# A helical minibinder against bacterial dCMP deaminase

The starting design was a 66-residue minibinder that laid its second and third helices against bacterial dCMP deaminase, covering a helix near the target's N terminus and a neighbouring strand. All structures and binding effects described here were computed, and none was measured.

Target sequence: MKRKSWDDYFLDIAEEVGTRSTCPRLHVGCVIVKDKHIVSTGYNGSIHGHDHCEDIGCLINDQGRCIRTLHAEENAVIHAERGLLREATAYITHEPCEKCAKTLAQAGIGRIVFRDAYPNKWNEVFLKDIEVVHLPKQ

Starting design: GPLSFAEVLGDDDGFEEEFITAENFEEVFRRAVAYMLDNPERFTEADWNAIVDRFMAIAERLDAEQ

Folding the sequences together gives this model.
């Protein structure tokens, strides 16, 4: 069997990171890499010092969306040393939502690689200057 | 000194870099990542990157042998 590319391996790491999510609705992982080095990781989870969704249930807004947790991308950006994000690659298990796309763009991310498509038309706007790669599991 | 593969795989019985093959590379890499995620207090950011660098070097060696 032919061995995977490093993009595939970093997405596998992002999947492993996502398994640590305590969200009962969806497990998302994110790994940010610059110059072949991991800069940060993140998964969707409750903010520091708060109970996890799996322990006390989700906080669901009027749109049916959980608001207790931060997204994997948000956590990865927050935990990164700021200067290391410029032109980095974000490996994400799922296509980012438009809010996370803006966060990644503002952080200076130069490349996004994701496994599971979750289309939204706003990514054409917010990711216009960022290389975007859809790399599904084979 | 640099971390041994036994340390990054959770006290495996003398696991050595030479035991990593093209066939088991993906599983060994996943195990190392999982162990580091499960034991964050044991591994600094520098440790994480040294370990990933070693796996990248192993992958390059295995590619050259294929």
């Amino acid at each position: 069997m032919k061995r995977k590319s490093w993009d595939d391996y970093f997405l596998d790491i992002a999947e492993e990171v996502g398994t640590r999510s305590t969200c009962p609705r969806l497990h998302v992982g994110c790994v940010i890499v610059k110059d072949k080095h991991i800069v940060s990781t993140g998964y969707n989870g409750s903010i520091h010092g708060h109970d996890h969704c799996e322990d006390i249930g989700c906080l669901i807004n009027d749109q049916g969306r959980c608001i207790r947790t931060l997204h994997a991308e948000e956590n990865a950006v927050i935990h990164a040393e700021r200067g290391l994000l410029r032109e980095a690659t974000a490996y994400i298990t799922h296509e980012p939502c438009e809010k996370c796309a803006k966060t990644l763009a503002q952080a200076g991310i130069g490349r996004i690689v994701f496994r599971d498509a979750y289309p939204n038309k706003w990514n054409e706007v917010f990711l216009k200057d960022i290389e975007v790669v859809h790399l599904p599991k084979q | 000194g640099p971390l041994s593969f036994a340390e990054v795989l959770g006290d495996d019985d003398g696991f050595e870099e030479e035991f990593i093959t093209a066939e088991n590379f993906e599983e060994v890499f996943r195990r190392a990542v999982a162990y580091m995620l499960d034991n964050p207090e044991r591994f600094t950011e520098a440790d994480w990157n040294a370990i990933v660098d070693r796996f990248m070097a192993i992958a390059e060696r295995l590619d050259a042998e294929q």

Binder helix 2 followed the target helix, with Phe25, Phe29, Val33 and Leu37 covering the stretch from target Trp6 to Arg20. Along its edge, binder Glu26, Arg30 and Asp38 formed salt bridges with target Lys4, Glu16 and Arg20, respectively. On helix 3, Asn49 and Asp53 hydrogen-bonded to the target strand, Val52 and Met56 rested on target Phe10, and Asp63 paired with target Arg3.

## The target strand and the aromatic patch

The first design carried N49R, which was predicted to destabilize the complex severely. Binder Asn49 had leaned on target His37 and hydrogen-bonded to the backbone of Ile38. With arginine, the binder could not be placed reliably, so there were no new contacts to inspect. A backbone partner has little freedom to move, and the long, charged side chain plausibly could not meet it as asparagine had. The starting design remained the current lead.

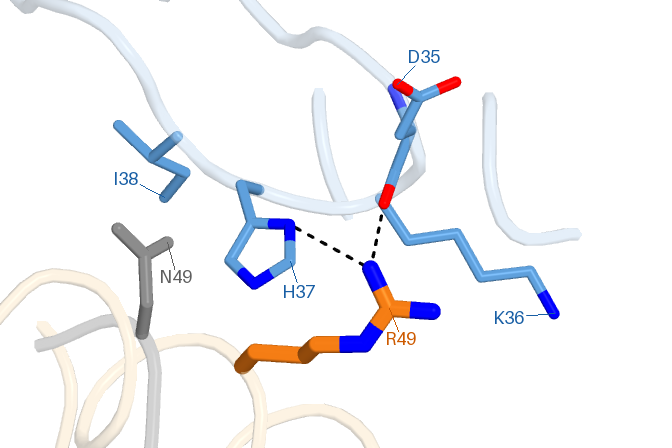
Binder mutation N49R, with the old side chain in gray, the new one in orange, and target Asp35, Lys36, His37 and Ile38 in blue. These views use one predicted model apiece and draw its polar contacts as dashes; the text counts only contacts that most of the models share.

For M56H, the predicted change in binding was a decrease. Binder Met56, on helix 3, had nestled against target Trp6, Phe10 and Lys36. The variant gave no trustworthy structure of the complex, but a rigid, polar imidazole would seem a poor substitute for a flexible, nonpolar chain on this aromatic patch. Methionine stayed.

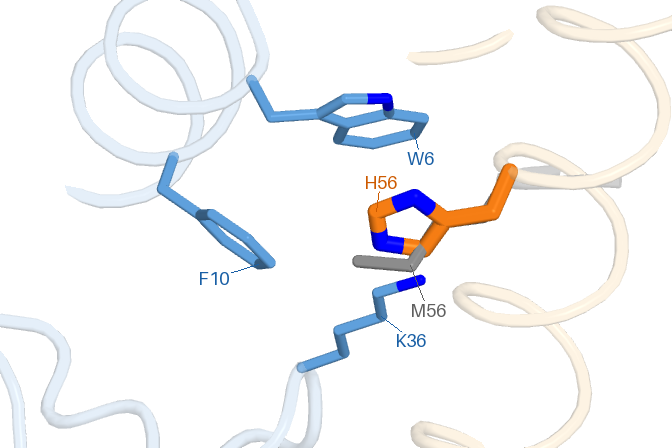
Binder mutation M56H beside target Trp6, Phe10 and Lys36.

## The ends of the target helix

Next to be modelled was E26D, and it appeared to enhance binding. On binder helix 2, Glu26 had touched target Lys4 and Tyr9, forming a salt bridge with the lysine. Asp26 gave up Lys4 but stayed against Tyr9 and hydrogen-bonded to it, while binder Ala59 came into contact with target Arg3. Shortening the side chain probably put the carboxylate in a better place for the tyrosine hydroxyl. This design became the current lead.

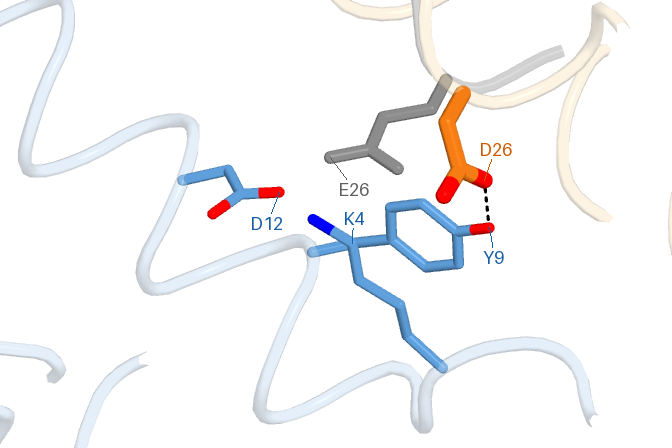
Binder mutation E26D with target Lys4, Tyr9 and Asp12.

According to the model, D38L lowered affinity sharply. Binder Asp38 had formed a salt bridge with target Arg20 at the other end of the helix. Leucine cannot pair with a charge, and losing that anchor was the likeliest cause, although the variant's position on the target was too uncertain to check. The mutation was dropped.

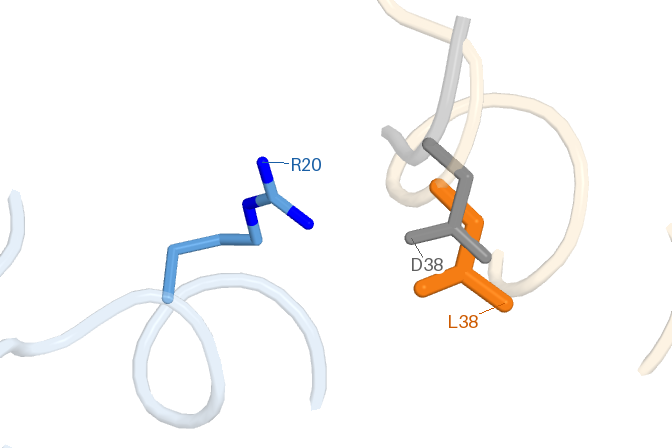
Binder mutation D38L opposite target Arg20.

The computed outcome of L37E was a less stable complex. Binder Leu37 had lain across target Glu16, Val17 and Arg20. Glutamate kept those neighbours and added a salt bridge to Arg20, but the bridges from binder Asp38 to Arg20 and from binder Arg30 to Glu16 disappeared, as did the contact of binder Trp48 with target Ile38. The new acid may simply have competed for the arginine while putting charge on a surface better suited to leucine. It was not kept.

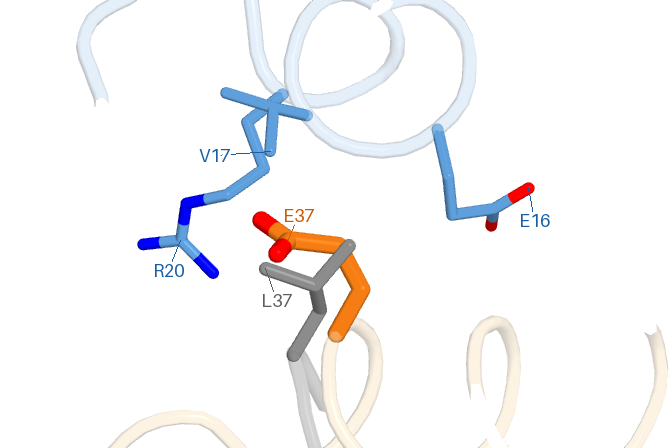
Binder mutation L37E against target Glu16, Val17 and Arg20.

## The centre of the interface and its flanks

With V52L and A59D together, predicted binding increased. On binder helix 3, Val52 had touched target Phe10, whereas Leu52 reached Ile38. Binder Ala59 had merely rested against target Arg3, but Asp59 made a salt bridge and a backbone hydrogen bond with it, and also hydrogen-bonded to target Trp6. Binder Phe25 and Phe55 picked up contacts with target Arg3 and Trp6, respectively, while binder Arg30 lost its bridge to Glu16. The new polar network looked favorable, though neither mutation was tested alone. Both passed into the current lead alongside E26D.

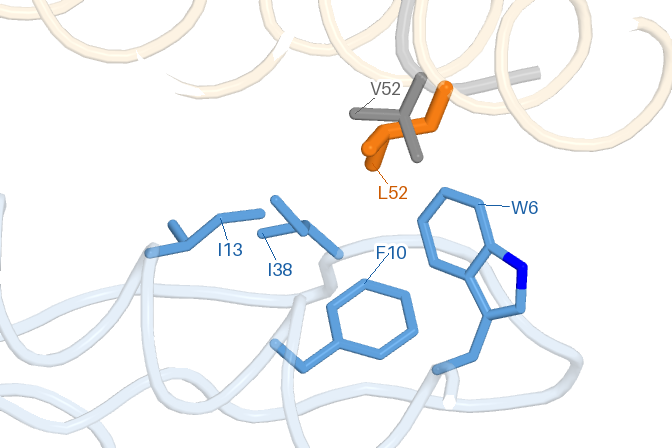
Binder mutation V52L among target Trp6, Phe10, Ile13 and Ile38.

When V33L was modelled, it appeared to impair binding badly. Binder Val33 sat in the middle of helix 2 against target Ile13 and Glu16, and leucine touched the same residues, so the contacts did not explain the loss. Perhaps the helices approached too closely here for a longer side chain. Valine was retained.

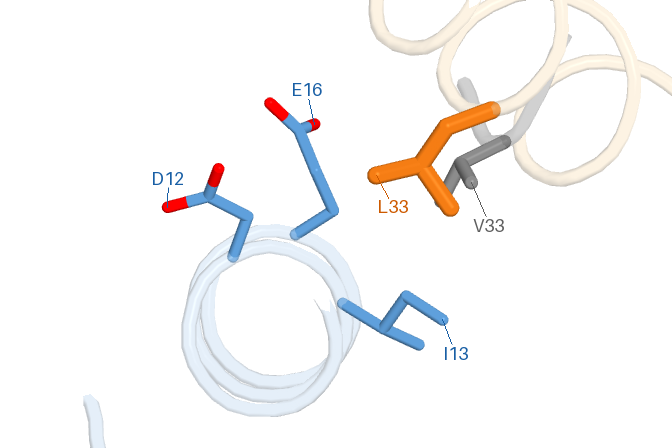
Binder mutation V33L beside target Asp12, Ile13 and Glu16.

By the model's account, L52W cost a great deal of affinity. Tryptophan kept the contact that binder Leu52 had made with target Ile38 and extended to Ile13. Elsewhere, however, binder Phe25 came off target Trp6, and binder Met56 came off target Phe10. The bulky indole seemed to gain its extra reach by disturbing the surrounding packing, and the current lead kept its leucine.

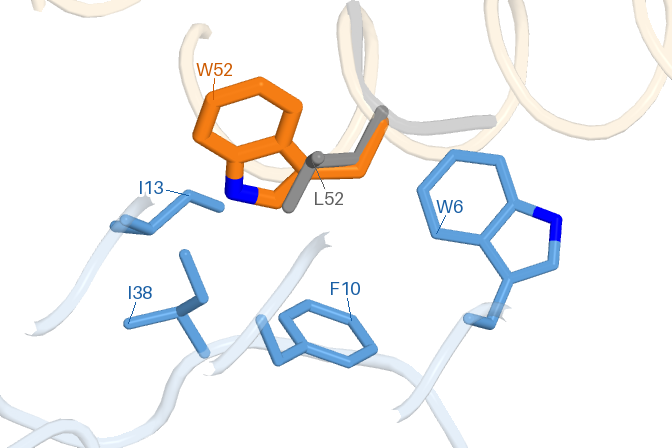
Binder mutation L52W among target Trp6, Phe10, Ile13 and Ile38.

The mutation E45L was predicted to stabilize the complex. Binder Glu45, early in helix 3, had only grazed target Ile38 and Val39, whereas leucine settled against Ile38. A carboxylate is costly to remove from water and offers little to such nonpolar side chains, so a hydrocarbon was probably the better match. E45L joined E26D, V52L and A59D in the current lead.

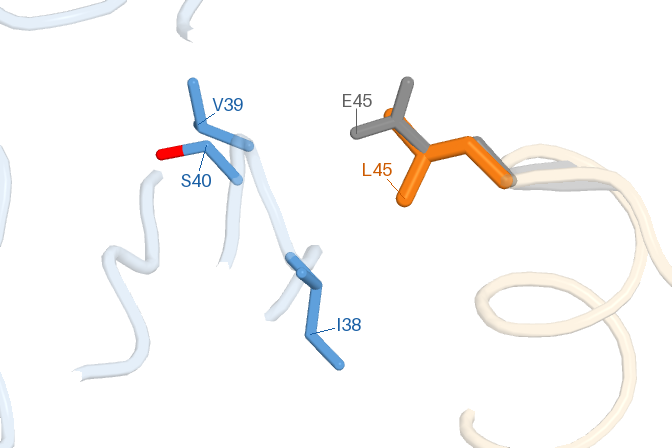
Binder mutation E45L near target Ile38, Val39 and Ser40.

For D38P with L52D, the calculation gave a large decrease in binding. The pair removed both the acid that bridged to target Arg20 and the leucine that covered target Ile38, and no dependable binding arrangement emerged. Proline could have distorted the end of helix 2, and aspartate would have brought charge into nonpolar surroundings, but their shares of the loss could not be separated. Neither was carried forward.

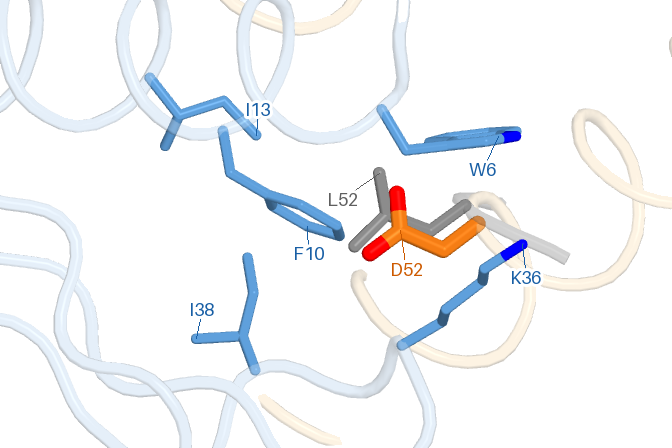
Binder mutation L52D with target Trp6, Phe10, Ile13, Lys36 and Ile38.

## Around target His37 and Trp6

Modelled together, N49Q and Q66S appeared to weaken binding greatly. Binder Gln49 still touched target His37 but lacked the hydrogen bond to the Ile38 backbone. Binder Asp53 also lost its bond to His37, and binder Leu37 and Phe55 left target Arg20 and Trp6, although binder Trp48 gained contact with Ile38. Position 66, at the binder's tail, made no consistent contact as either residue. Suspicion therefore fell on glutamine's extra methylene, which may have misplaced the amide, but the pair did not isolate it. The design was set aside.

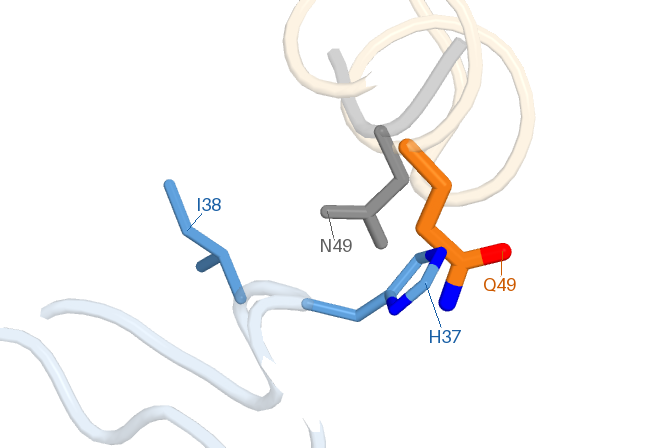
Binder mutation N49Q beside target His37 and Ile38.

In the model, D53A with F55M left affinity about where it was. Alanine removed the hydrogen bond from binder Asp53 to target His37, and Met55 only brushed target Trp6, where Phe55 had packed. Meanwhile, binder Asn49 gained packing against target Ile38, and binder Leu52 against target Phe10. Either the lost contacts mattered little or the gains offset them. With no advantage to the pair, the current lead stood.

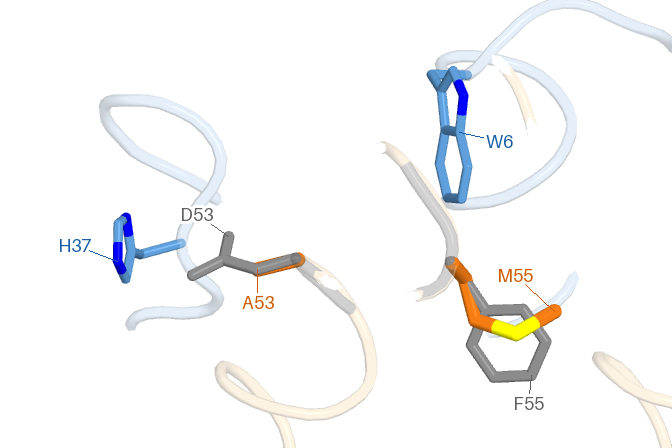
Binder mutations F55M and D53A with target Trp6 and His37.

The predicted outcome of M56W with L62D was a much less stable complex. Binder Trp56 touched target Trp6, Phe10 and Lys36, as methionine had. Binder Asp62 kept leucine's contact with target Arg3 and added a salt bridge, and binder Leu45 reached target Val39. However, Arg3 lost its backbone hydrogen bond with binder Asp59 and its bridge to binder Asp63. Another acid may have competed for an arginine that already had partners, or the indole may have crowded the aromatic patch. Both mutations were discarded.

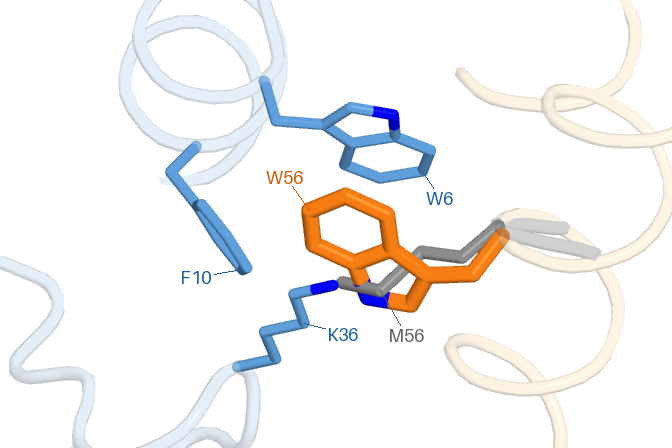
Binder mutation M56W against target Trp6, Phe10 and Lys36.

Combining F29V and M56F produced a steep decrease in computed binding. Binder Phe29 had spanned target Trp6, Tyr9 and Ile13, whereas valine reached only Tyr9. Binder Phe56 kept methionine's partners. Binder Asp26 and Leu52 gained contacts with target Lys4 and Phe10, and binder Leu37 lost target Arg20. A hollow left by the missing ring at position 29 was the most visible explanation, though the stiffer side chain at 56 could have contributed. The current lead was unchanged.

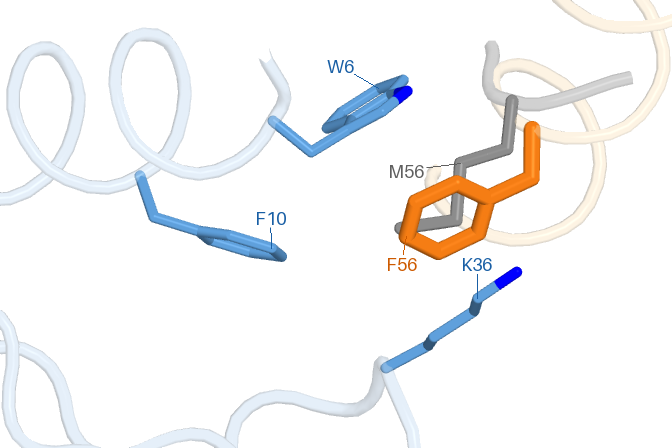
Binder mutation M56F against target Trp6, Phe10 and Lys36.

## Across the target's strand and helix

The next design modelled was N49W, which appeared to impair binding. Like asparagine, binder Trp49 lay against target His37 and hydrogen-bonded to the Ile38 backbone. Binder Trp48 gained contact with Ile38, while binder Asp53 lost its bond to His37. That bond had seemed dispensable in the design containing D53A, so the ring's bulk may have mattered too. Keeping the backbone bond might explain why the loss was milder than in the arginine and glutamine designs. Asparagine stayed.

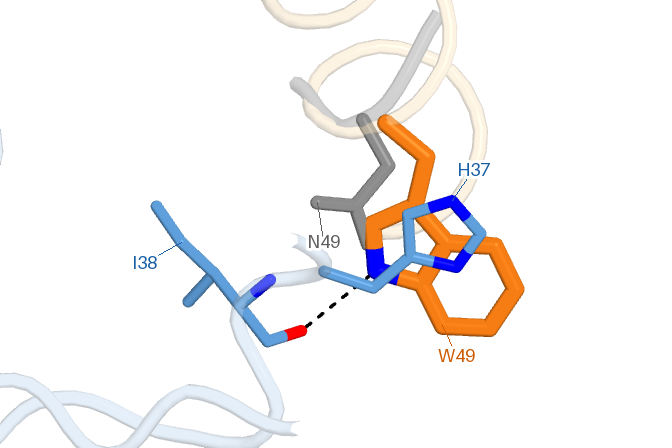
Binder mutation N49W beside target His37 and Ile38.

According to the model, A34E with F55D reduced affinity drastically. In the current lead, binder Ala34 lay just within reach of target Glu16 and Arg20, and binder Phe55 rested on target Trp6. The variant could not be positioned with confidence. Repulsion between binder Glu34 and target Glu16 was one possible cause, and exchanging an aromatic ring for a charge beside Trp6 was another. The pair was rejected.

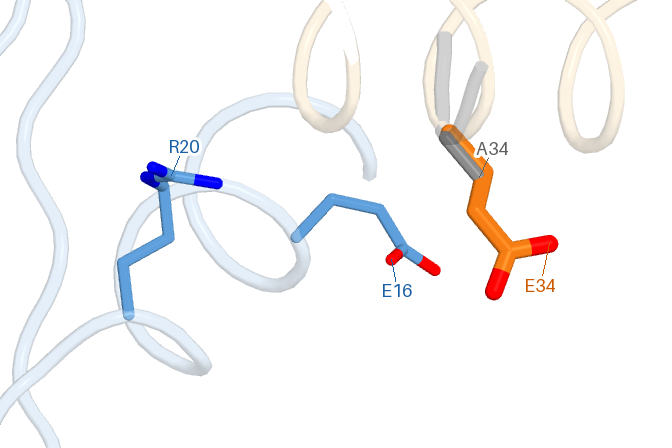
Binder mutation A34E near target Glu16 and Arg20.

The mutation L52F was computed to destabilize the complex. Binder Phe52 retained leucine's contact with target Ile38 and added Ile13, and binder Leu45 gained target Val39, so the contacts alone did not account for the decline. Given the larger loss with tryptophan, the site seemed to have limited room, with a penalty that grew with ring size. Leucine was kept.

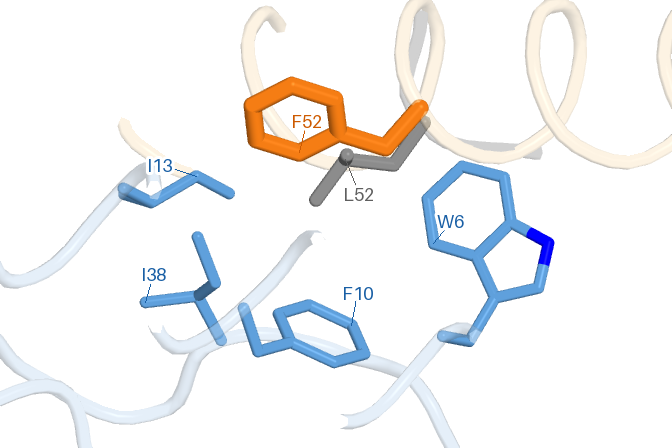
Binder mutation L52F among target Trp6, Phe10, Ile13 and Ile38.

## The whole interface

The best design overall carried E26D, E45L, V52L and A59D. It was predicted to bind far better than the starting design, and its interface was modelled with confidence.

Final sequence: GPLSFAEVLGDDDGFEEEFITAENFDEVFRRAVAYMLDNPERFTLADWNAILDRFMAIDERLDAEQ

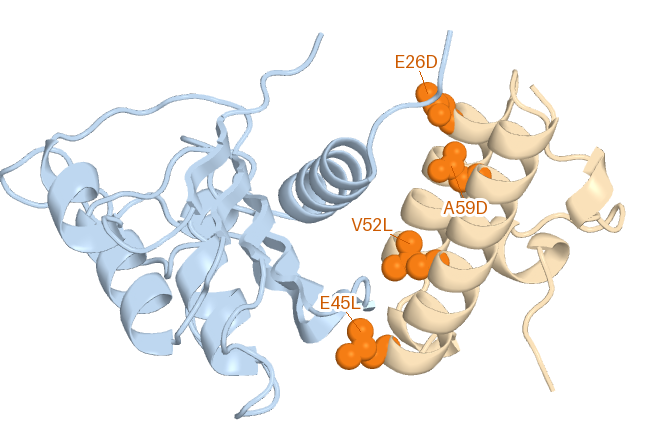
The final complex, with the target in pale blue, the binder in pale orange, and the side chains that differ from the start as orange spheres.

Against this target, the predictions favored a closely fitted nonpolar core. On binder helix 2, that meant aromatic rings at 25 and 29 over target Trp6 and Tyr9, a compact valine at 33 against target Ile13, and leucine at 37 over target Val17. On helix 3, it meant leucines at 45 and 52 against target Ile38 and a flexible methionine at 56 on target Trp6 and Phe10.

Around that core, the predictions favored short polar side chains on the binder: Asp26 for target Tyr9, Asp38 for Arg20, Asn49 for the Ile38 backbone, and Asp59 and Asp63 for Arg3. Binder positions 53 and 55 tolerated alanine and methionine together. The changes to avoid were extra bulk at 33 or 52, longer side chains at 49, loss of the acid at 38, and polar groups within the core. Designs that shrank 29, put a ring at 56, or added acids at 34 or 62 also fared poorly, though most of that evidence came from paired mutations. Predicted binding seemed to depend on each side chain fitting its site without displacing a neighbour's contacts.